The target is a glycosyltransferase from Caloramator.

Target sequence: MDAFILMTRVPIEGETKTRLIGKLSEKECANLQFNFLKDIISLFDYIKNYADIFITYTPEEKFKIIEDIIPSYVVSFPQKGIGLGERMKYAFEYVLSKNYDRVILMGSDIPMVKYNHIIDAFKALYNNDVVIGPTFDGGYYLLGMKRVYRNLFDDVIKWGGESVFERTISIAKNNNLSVKVAEKNRDIDTYEDLSYLAENISNCKKEGQPYPYNTGKFLEKIGVI

Starting binder sequence: MDPLAELDLDDPADRAAALEKLQAFLRAHGIDPDNREAMRRYVREQPGWLPPSFIDFMRRYVL

In silico complex, binder last:
Amino acid sequence: MDAFILMTRVPIEGETKTRLIGKLSEKECANLQFNFLKDIISLFDYIKNYADIFITYTPEEKFKIIEDIIPSYVVSFPQKGIGLGERMKYAFEYVLSKNYDRVILMGSDIPMVKYNHIIDAFKALYNNDVVIGPTFDGGYYLLGMKRVYRNLFDDVIKWGGESVFERTISIAKNNNLSVKVAEKNRDIDTYEDLSYLAENISNCKKEGQPYPYNTGKFLEKIGVI
Amino acid sequence: MDPLAELDLDDPADRAAALEKLQAFLRAHGIDPDNREAMRRYVREQPGWLPPSFIDFMRRYVL
Repeated sequence: MDAFILMTRVPIEGETKTRLIGKLSEKECANLQFNFLKDIISLFDYIKNYADIFITYTPEEKFKIIEDIIPSYVVSFPQKGIGLGERMKYAFEYVLSKNYDRVILMGSDIPMVKYNHIIDAFKALYNNDVVIGPTFDGGYYLLGMKRVYRNLFDDVIKWGGESVFERTISIAKNNNLSVKVAEKNRDIDTYEDLSYLAENISNCKKEGQPYPYNTGKFLEKIGVI
Repeated sequence: MDPLAELDLDDPADRAAALEKLQAFLRAHGIDPDNREAMRRYVREQPGWLPPSFIDFMRRYVL
């Protein structure tokens, strides 16, 4: 039995997408993330036949902000731990303790994610110990495992040199784990990232290609598209 | 496993439910469900973002 975990911060004015504040208002930054969630959650009806679906969120006391967009078949639980590594480790431990064979964890900052990115990650875990989906900024948006490999979640330190993605691959190799690298996706953090997203959505719309619909409507509403 | 796995497409009610699921999926991706030219393109190209059962449903029951 397979499980999918969406890992997200709750969108909060002044605390969400803070690198975009000044280009966008605090409210627009929070609404941007909220629309990312709506688009990713819109995929859940098509994934639920393959995997049980979980959302892990932070902060715990703000769950009500996102509660109404979460389908009733989704199990929600708060994130626990000081840093991102501990929070991911806790999420995997929580879900794997429920007797799942394969678990995929994905971030919420990748609005261009598609159905096949998720399904192909589960397929990769049939023949690999780990699947990892890189981002352009040297991190990853997706991680899949069949049991918890605690060393993969050691603290991320911001130095010049090895990226978080490269370090994670190195740790997996040093532990004799087979790894499948999934398709690269763009995290939306900076205004440059937002500009790439806006251009991609505009092109997809013109060409009849898929795009995150709620995000696209929101960006048109605020004049970015 | 696919989004239509629990439906019997020989049953007219289940075909209607399958159509609704397809239309909701297309709208969630910004695709007009009435755009038959786009759907013909999807059947030809077999794009990975679109579940194979939806592509087969389009070919057999929509186009």

All structures and binding effects described here were predicted by computer, and none was measured at the bench.

## Variant 1: Arg27, His29 and Ile31

The first variant changed binder Arg27 to Ile, His29 to Leu and Ile31 to Ser. Arg27, on helix 1, only grazed target Tyr213. His29, on the same helix, lay against target Lys114 and Pro210 and shared a main-chain hydrogen bond with Tyr211, while Ile31, in the following loop, covered target Gly208 and Gln209.

Together the swaps were predicted to be very harmful, and the starting design remained the template, the base for further swaps. The binder could no longer be placed reliably. Disturbing two side chains along one target loop may have been the cause, but no single swap could be blamed.

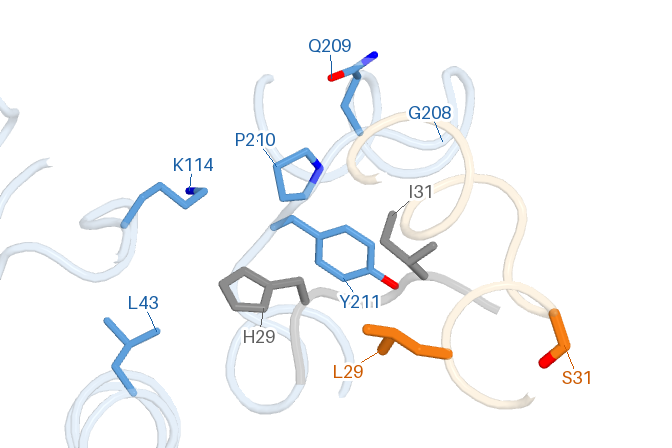
His29 to Leu and Ile31 to Ser, overlaid on the template's pose near target Lys114 and Gly208 to Tyr211, with old side chains gray, new ones orange and target residues blue. Only one of the repeated predictions is pictured each time, with dashes for its possible hydrogen bonds; the text counts only contacts that most of the models share.

## Variant 2: Ala28

Binder Ala28, which lightly touched target Ser42, Tyr211 and Tyr213 from helix 1, became Pro.

This variant scored far below the template and yielded no dependable complex. Proline lacks an amide hydrogen and restricts the backbone, so it probably distorted the helix where it approached the target.

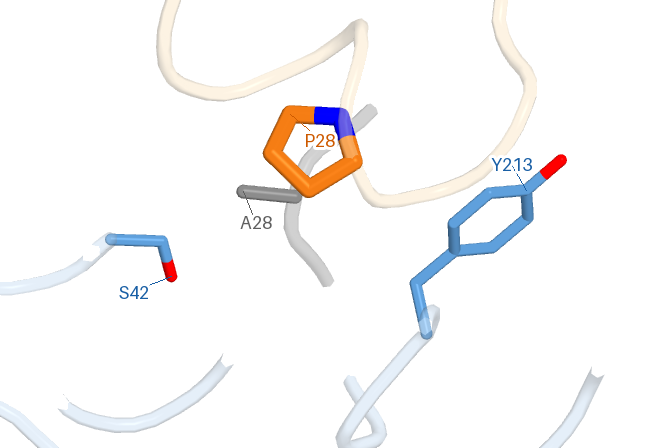
Ala28 to Pro, with target Ser42 and Tyr213.

## Variant 3: Phe54

On binder helix 3, Phe54 rested against target Tyr46. The swap was Phe54 to Leu.

It was predicted to be helpful, and the variant became the template. Leu54 kept the Tyr46 contact while its neighbours adjusted: binder Phe25 reached target Leu43, Pro51 reached Tyr46, and Pro52 reached Tyr115. Phe25 lost its backbone hydrogen bond to Tyr46, and binder Ile31 and Arg41 let go of target Gly208. A smaller hydrophobic side chain may have let the binder settle more comfortably around the target's ring.

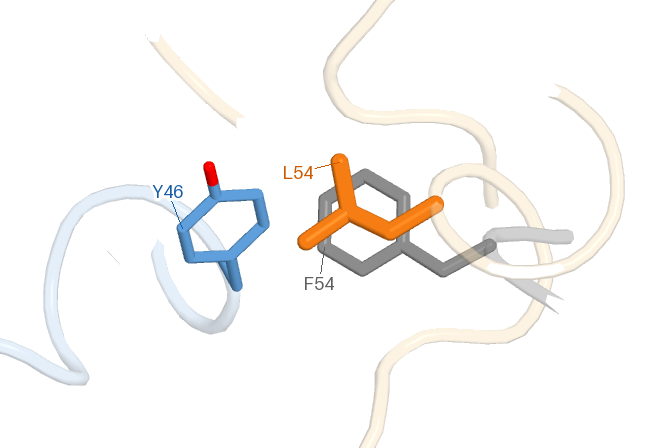
Phe54 to Leu, beside target Tyr46.

## Variant 4: Leu54

The same binder position, still in contact with target Tyr46, next went from Leu54 to Tyr.

The variant ranked much lower, with no trustworthy binding arrangement, so Leu stayed. Since Phe had been tolerated, the ring alone was an unlikely culprit. Tyrosine's hydroxyl adds length and needs a polar partner, which this spot may not have offered.

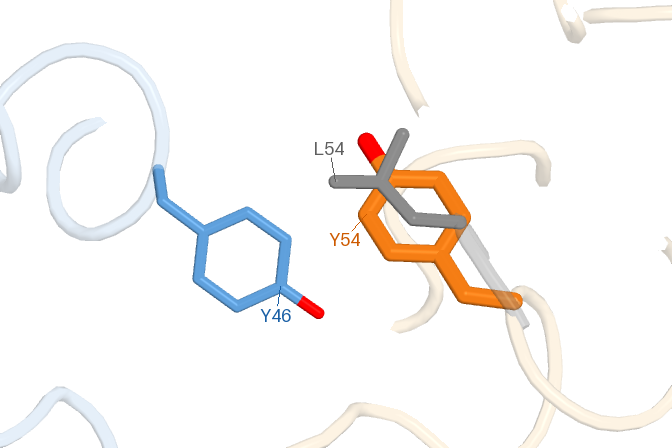
Leu54 to Tyr, beside target Tyr46.

## Variant 5: Asp2, Phe25 and Arg27

Here binder Asp2 became Glu, Phe25 became Ile and Arg27 became Gln. Asp2, in the N-terminal loop, brushed target Asn49, and Arg27 brushed Tyr213. Phe25 sat more firmly against target Leu43 and Tyr46.

The combination fell far below the template, and its position on the target was uncertain. I suspected Phe25 most, because a shorter, β-branched Ile would cover that hydrophobic patch less well, but the swap was never tested alone.

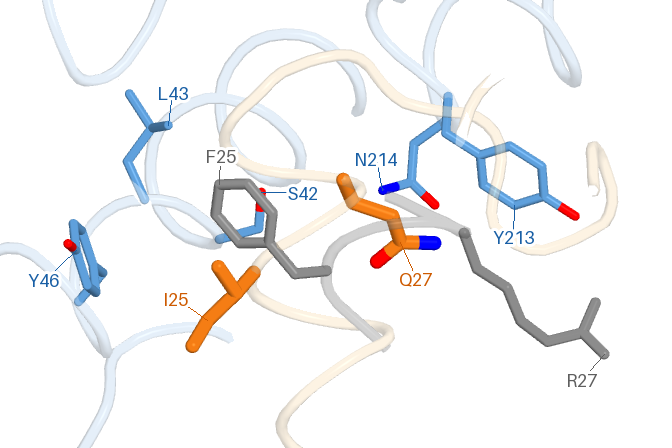
Phe25 to Ile and Arg27 to Gln, with target Ser42, Leu43, Tyr46 and Tyr213.

## Variant 6: Ala5, Glu20 and Ala28

This variant combined binder Ala5 to Ser, Glu20 to Ala and Ala28 to Met. Neither Ala5, in the N-terminal loop, nor Glu20, on helix 1, touched the target consistently. In this template, Ala28 made a main-chain hydrogen bond with target Tyr213.

The set was predicted to be strongly harmful and was dropped. No credible complex emerged, and the earlier contacts did not explain why.

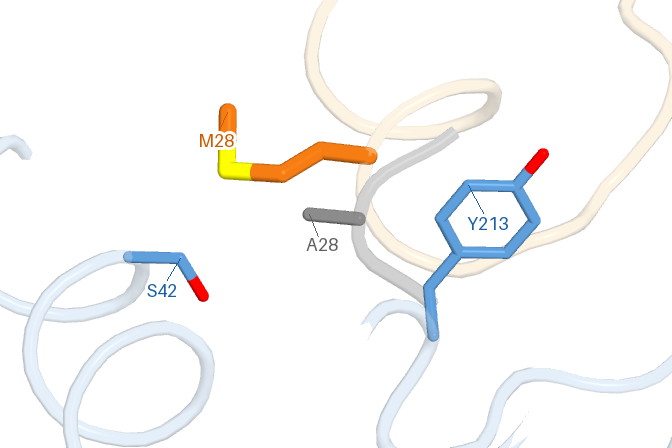
Ala28 to Met, with target Ser42 and Tyr213.

## Variant 7: Ala38

Binder Ala38, on helix 2, had no lasting contact with the target. It was changed to Leu.

This scored far above the template and took its place. Leu38 reached target Gly208. Glycine leaves its backbone exposed, and the longer side chain probably filled empty space over it. Elsewhere, binder Glu6 gained a hydrogen bond to target Asn49, Lys21 met Tyr46, and Phe25 recovered its backbone hydrogen bond to Tyr46. The Phe25, Pro51 and Pro52 contacts acquired in variant 3 disappeared, suggesting that the binder had shifted a little.

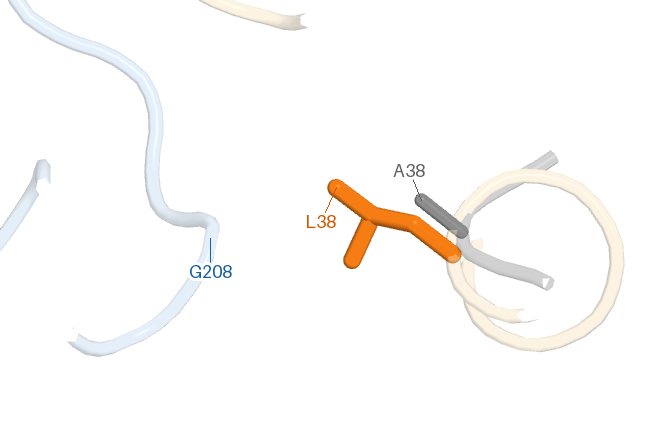
Ala38 to Leu, beside target Gly208.

## Variant 8: Trp49

Trp49, in the binder loop before helix 3, lay across target Lys114 and Pro210 and made a backbone hydrogen bond to Asn116. The swap was Trp49 to Ile.

The result ranked far lower, and the binder found no convincing position. A broad indole suits both a proline ring and the aliphatic stem of a lysine, and Ile was probably too small to span them.

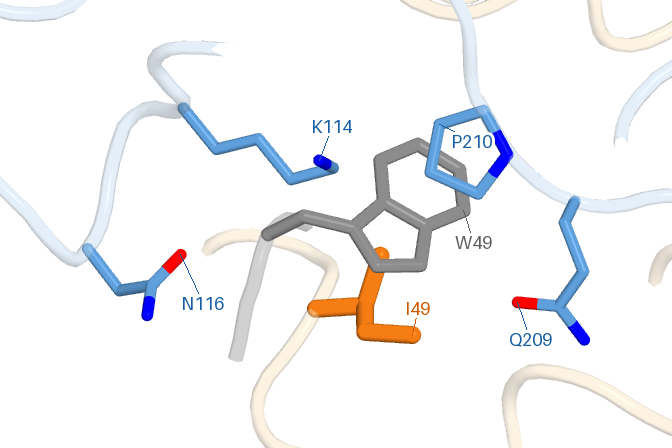
Trp49 to Ile, overlaid on the template's pose, with target Lys114, Asn116, Gln209 and Pro210.

## Variant 9: Lys21, His29 and Ile31

Binder Lys21 went to Arg, His29 to Phe and Ile31 to Leu. Lys21, on helix 1, leaned on target Tyr46 and made a backbone hydrogen bond to it. His29 touched target Pro210 and bonded to the Tyr211 main chain, and Ile31 covered Gly208 and Gln209.

These swaps were predicted to be very harmful, leaving no well-defined complex. Changing His29 and Ile31 together had now gone badly twice, hinting at a need for precise shape along this target loop, although other swaps accompanied them both times.

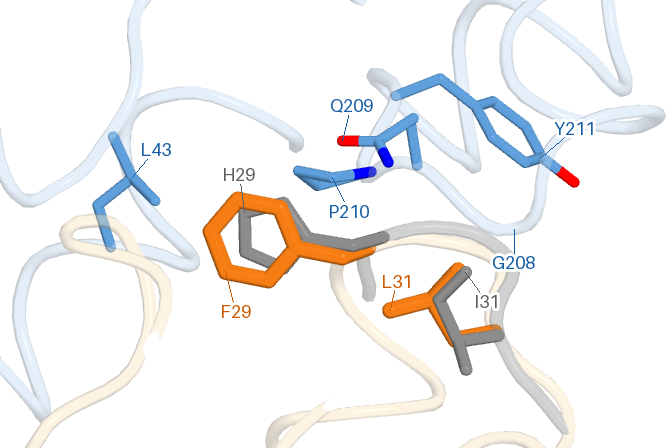
His29 to Phe and Ile31 to Leu, with target Leu43 and Gly208 to Tyr211.

## Variant 10: Leu7, Glu20 and Ala28

The swaps were binder Leu7 to Phe, Glu20 to Ala and Ala28 to Met. Leu7, in the N-terminal loop, and Glu20 made no regular target contact, while Ala28 held its main-chain hydrogen bond with target Tyr213.

The variant scored above the template, and all three swaps were carried forward. Met28 kept that bond and spread over target Ser42, Leu43 and Tyr46, whereas Phe7 and Ala20 stayed off the interface. Binder Lys21 came against target Asp45, but the hydrogen bonds from binder Glu6 to Asn49 and Trp49 to Asn116 were lost. Ala20 and Met28 had also appeared in variant 6, so its poor showing presumably involved Ser5 or the absence of Phe7 or Leu38.

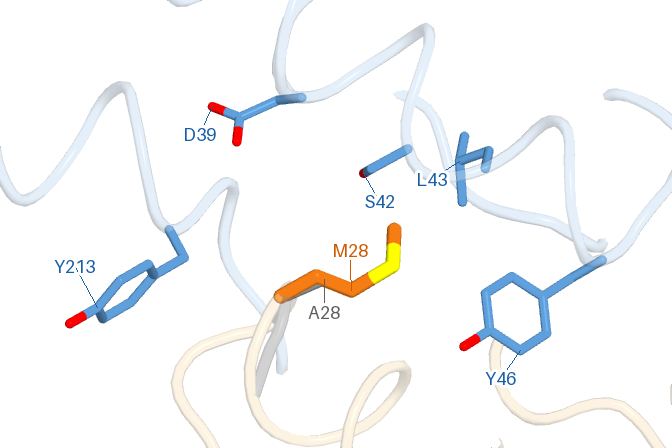
Ala28 to Met, with target Asp39, Ser42, Leu43, Tyr46 and Tyr213.

## Variant 11: Met28

Binder Met28 was returned to Ala, removing the side chain that touched target Ser42, Leu43 and Tyr46.

The reversal was predicted to be harmless, ranking about level, and the template kept Met. Ala28 retained the main-chain bond with target Tyr213, and binder Trp49 regained its bond to Asn116. Methionine's extra contacts thus seemed to add little. The previous gain more likely came from Phe7, Ala20 or both, perhaps through the binder's own fold.

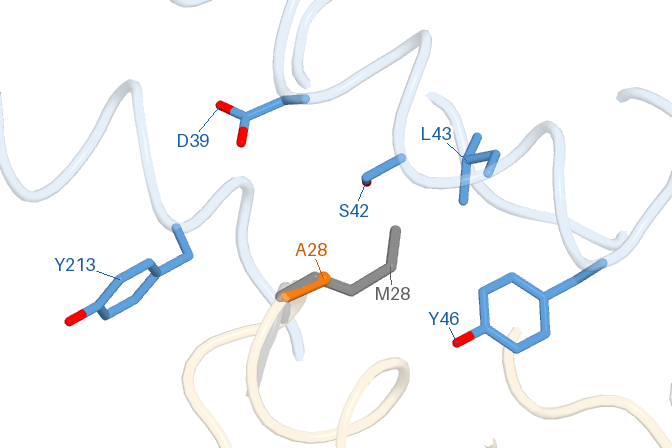
Met28 to Ala, with target Asp39, Ser42, Leu43, Tyr46 and Tyr213.

## Variant 12: Lys21

Binder Lys21 was replaced by Trp. The lysine lay along target Asp45 and Tyr46, formed a salt bridge with Asp45 and hydrogen-bonded to its backbone, and had a backbone bond to Tyr46. It also sat near the like charge of target Lys48.

The variant scored far below the template. Trp21 touched only Tyr46. Binder Ile31 picked up target Gln209, but Met28 lost its bond with Tyr213, His29 left Lys114, and Leu54 left Tyr46. The bulky, neutral ring could not replace the salt bridge and probably nudged the binder out of position.

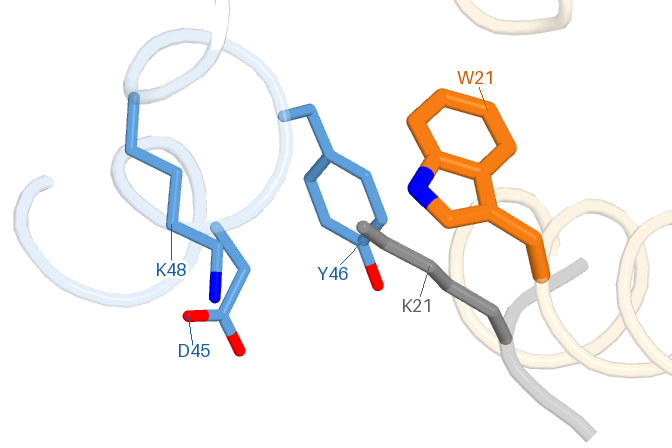
Lys21 to Trp, with target Asp45, Tyr46 and Lys48.

## Variant 13: Tyr42

From helix 2, binder Tyr42 hydrogen-bonded to the backbone of target Gly208. This variant changed Tyr42 to Arg.

The swap was predicted to be severely harmful, and the complex could not be modelled with confidence. Arginine can also donate hydrogen bonds, so the rigid ring may have mattered, either in aiming the hydroxyl or in supporting the binder's fold.

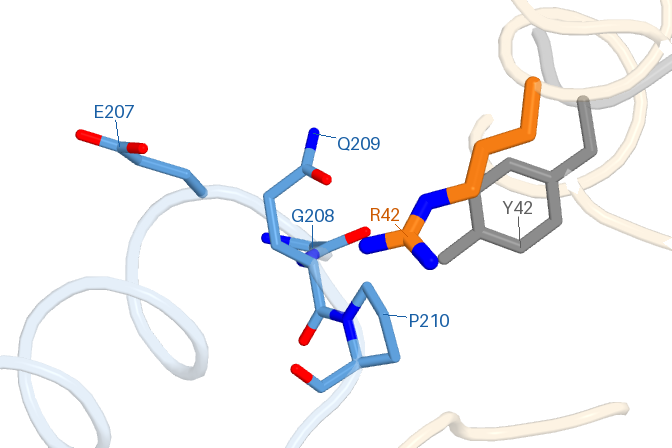
Tyr42 to Arg, overlaid on the template's pose, with target Glu207 to Pro210.

## Variant 14: Arg27

Binder Arg27, which still only skimmed target Tyr213, became Lys.

The ranking was essentially unchanged, and Arg was retained. Lys27 made the same glancing contact, as one might expect when one long, positive side chain replaces another at the interface's edge.

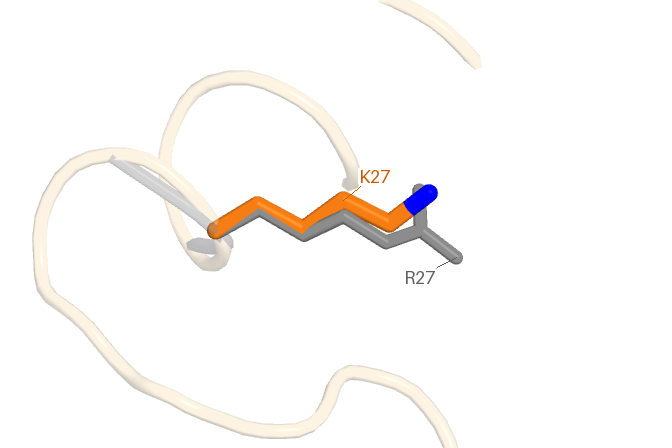
Arg27 to Lys, with no target residue near enough to be drawn.

## Variant 15: Trp49

Binder Trp49, lying over target Lys114 and Pro210, was changed to Leu.

This ranked far lower than the template, with no reliable placement. Leu fared as Ile had despite its different branching, suggesting that hydrophobicity alone could not stand in for the large, flat ring.

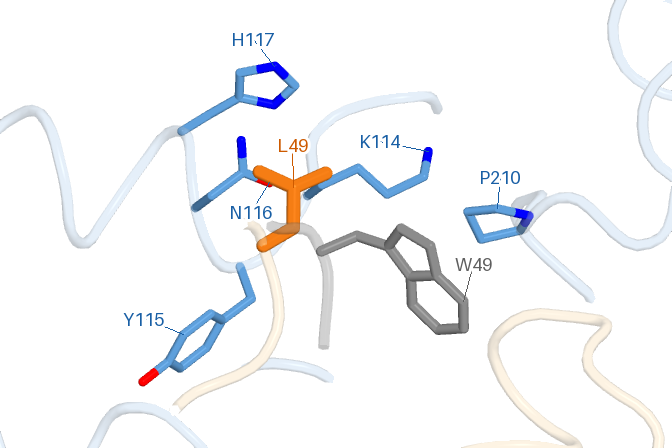
Trp49 to Leu, overlaid on the template's pose, with target Lys114 to His117 and Pro210.

## Variant 16: Gly48, Trp49 and Val62

Binder Gly48 became Lys, Trp49 became Tyr and Val62 became Ile. Gly48, in the loop, lightly touched target Tyr115 and Asn116, and Trp49 covered Lys114 and Pro210. Val62, on helix 3, had no persistent target contact.

The variant scored far below the template and was not kept. Lys48 met target Asn116, Tyr49 touched Lys114, Gln209 and Pro210, and binder Ile31 added Gln209 and Pro210. However, binder Met28 lost target Leu43, Tyr46 and its bond with Tyr213. A smaller ring or the loss of a flexible glycine may have reshaped the loop and tilted helix 1 away, but the swaps could not be separated.

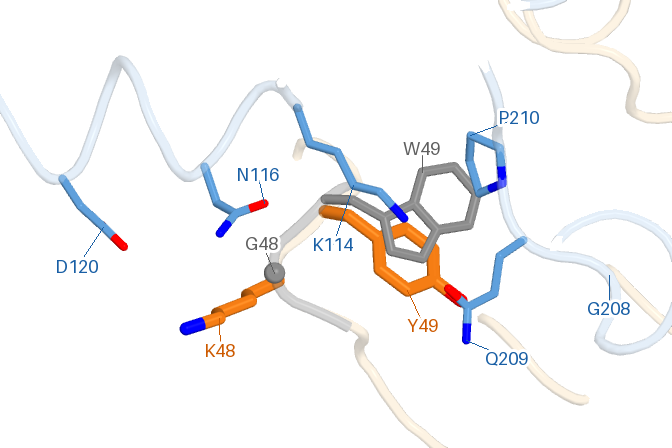
Trp49 to Tyr and Gly48 to Lys, with target Lys114, Asn116, Asp120 and Gly208 to Pro210.

## The final design

The best design overall was variant 10, carrying Leu7 to Phe, Glu20 to Ala, Ala28 to Met, Ala38 to Leu and Phe54 to Leu. It ranked far higher than the starting design, and its interface was predicted with confidence.

Final binder sequence: MDPLAEFDLDDPADRAAALAKLQAFLRMHGIDPDNRELMRRYVREQPGWLPPSLIDFMRRYVL

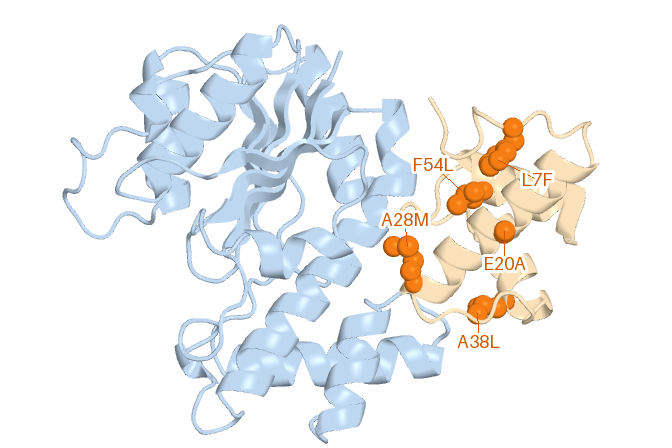
The whole final complex, with the target pale blue, the binder pale orange and side chains that differ from the start as orange spheres.

## What the predictions favored

On the target helix bearing Asp45 and Tyr46, the predictions favored hydrophobic cover for the tyrosine and a positive partner for the aspartate. Binder Phe25 and Leu54 supplied much of the cover, with Leu preferred to Phe at position 54, and Lys21 supplied the charge. Binder position 28 accepted Ala or Met, both keeping a main-chain bond with target Tyr213.

Along the target loop from Glu207 to Tyr211, they favored close coverage and hydrogen bonds to the backbone. Binder Leu38 over Gly208 gave the largest predicted gain, alongside bonds from Arg41 and Tyr42. Trp49 spanned target Lys114 and Pro210, and every variant that replaced it fared much worse. Binder His29 and Ile31 also seemed worth keeping, although neither was tested alone. Away from the interface, binder Phe7 and Ala20 were favored as a pair, while peripheral position 27 took Arg or Lys.

The predictions argued against Trp at binder position 21, Pro at 28, Arg at 42, aliphatic residues at 49 and Tyr at 54. They also did not consistently reward extra contacts, favoring instead side chains that filled a gap while preserving the charge pair and the main-chain bonds.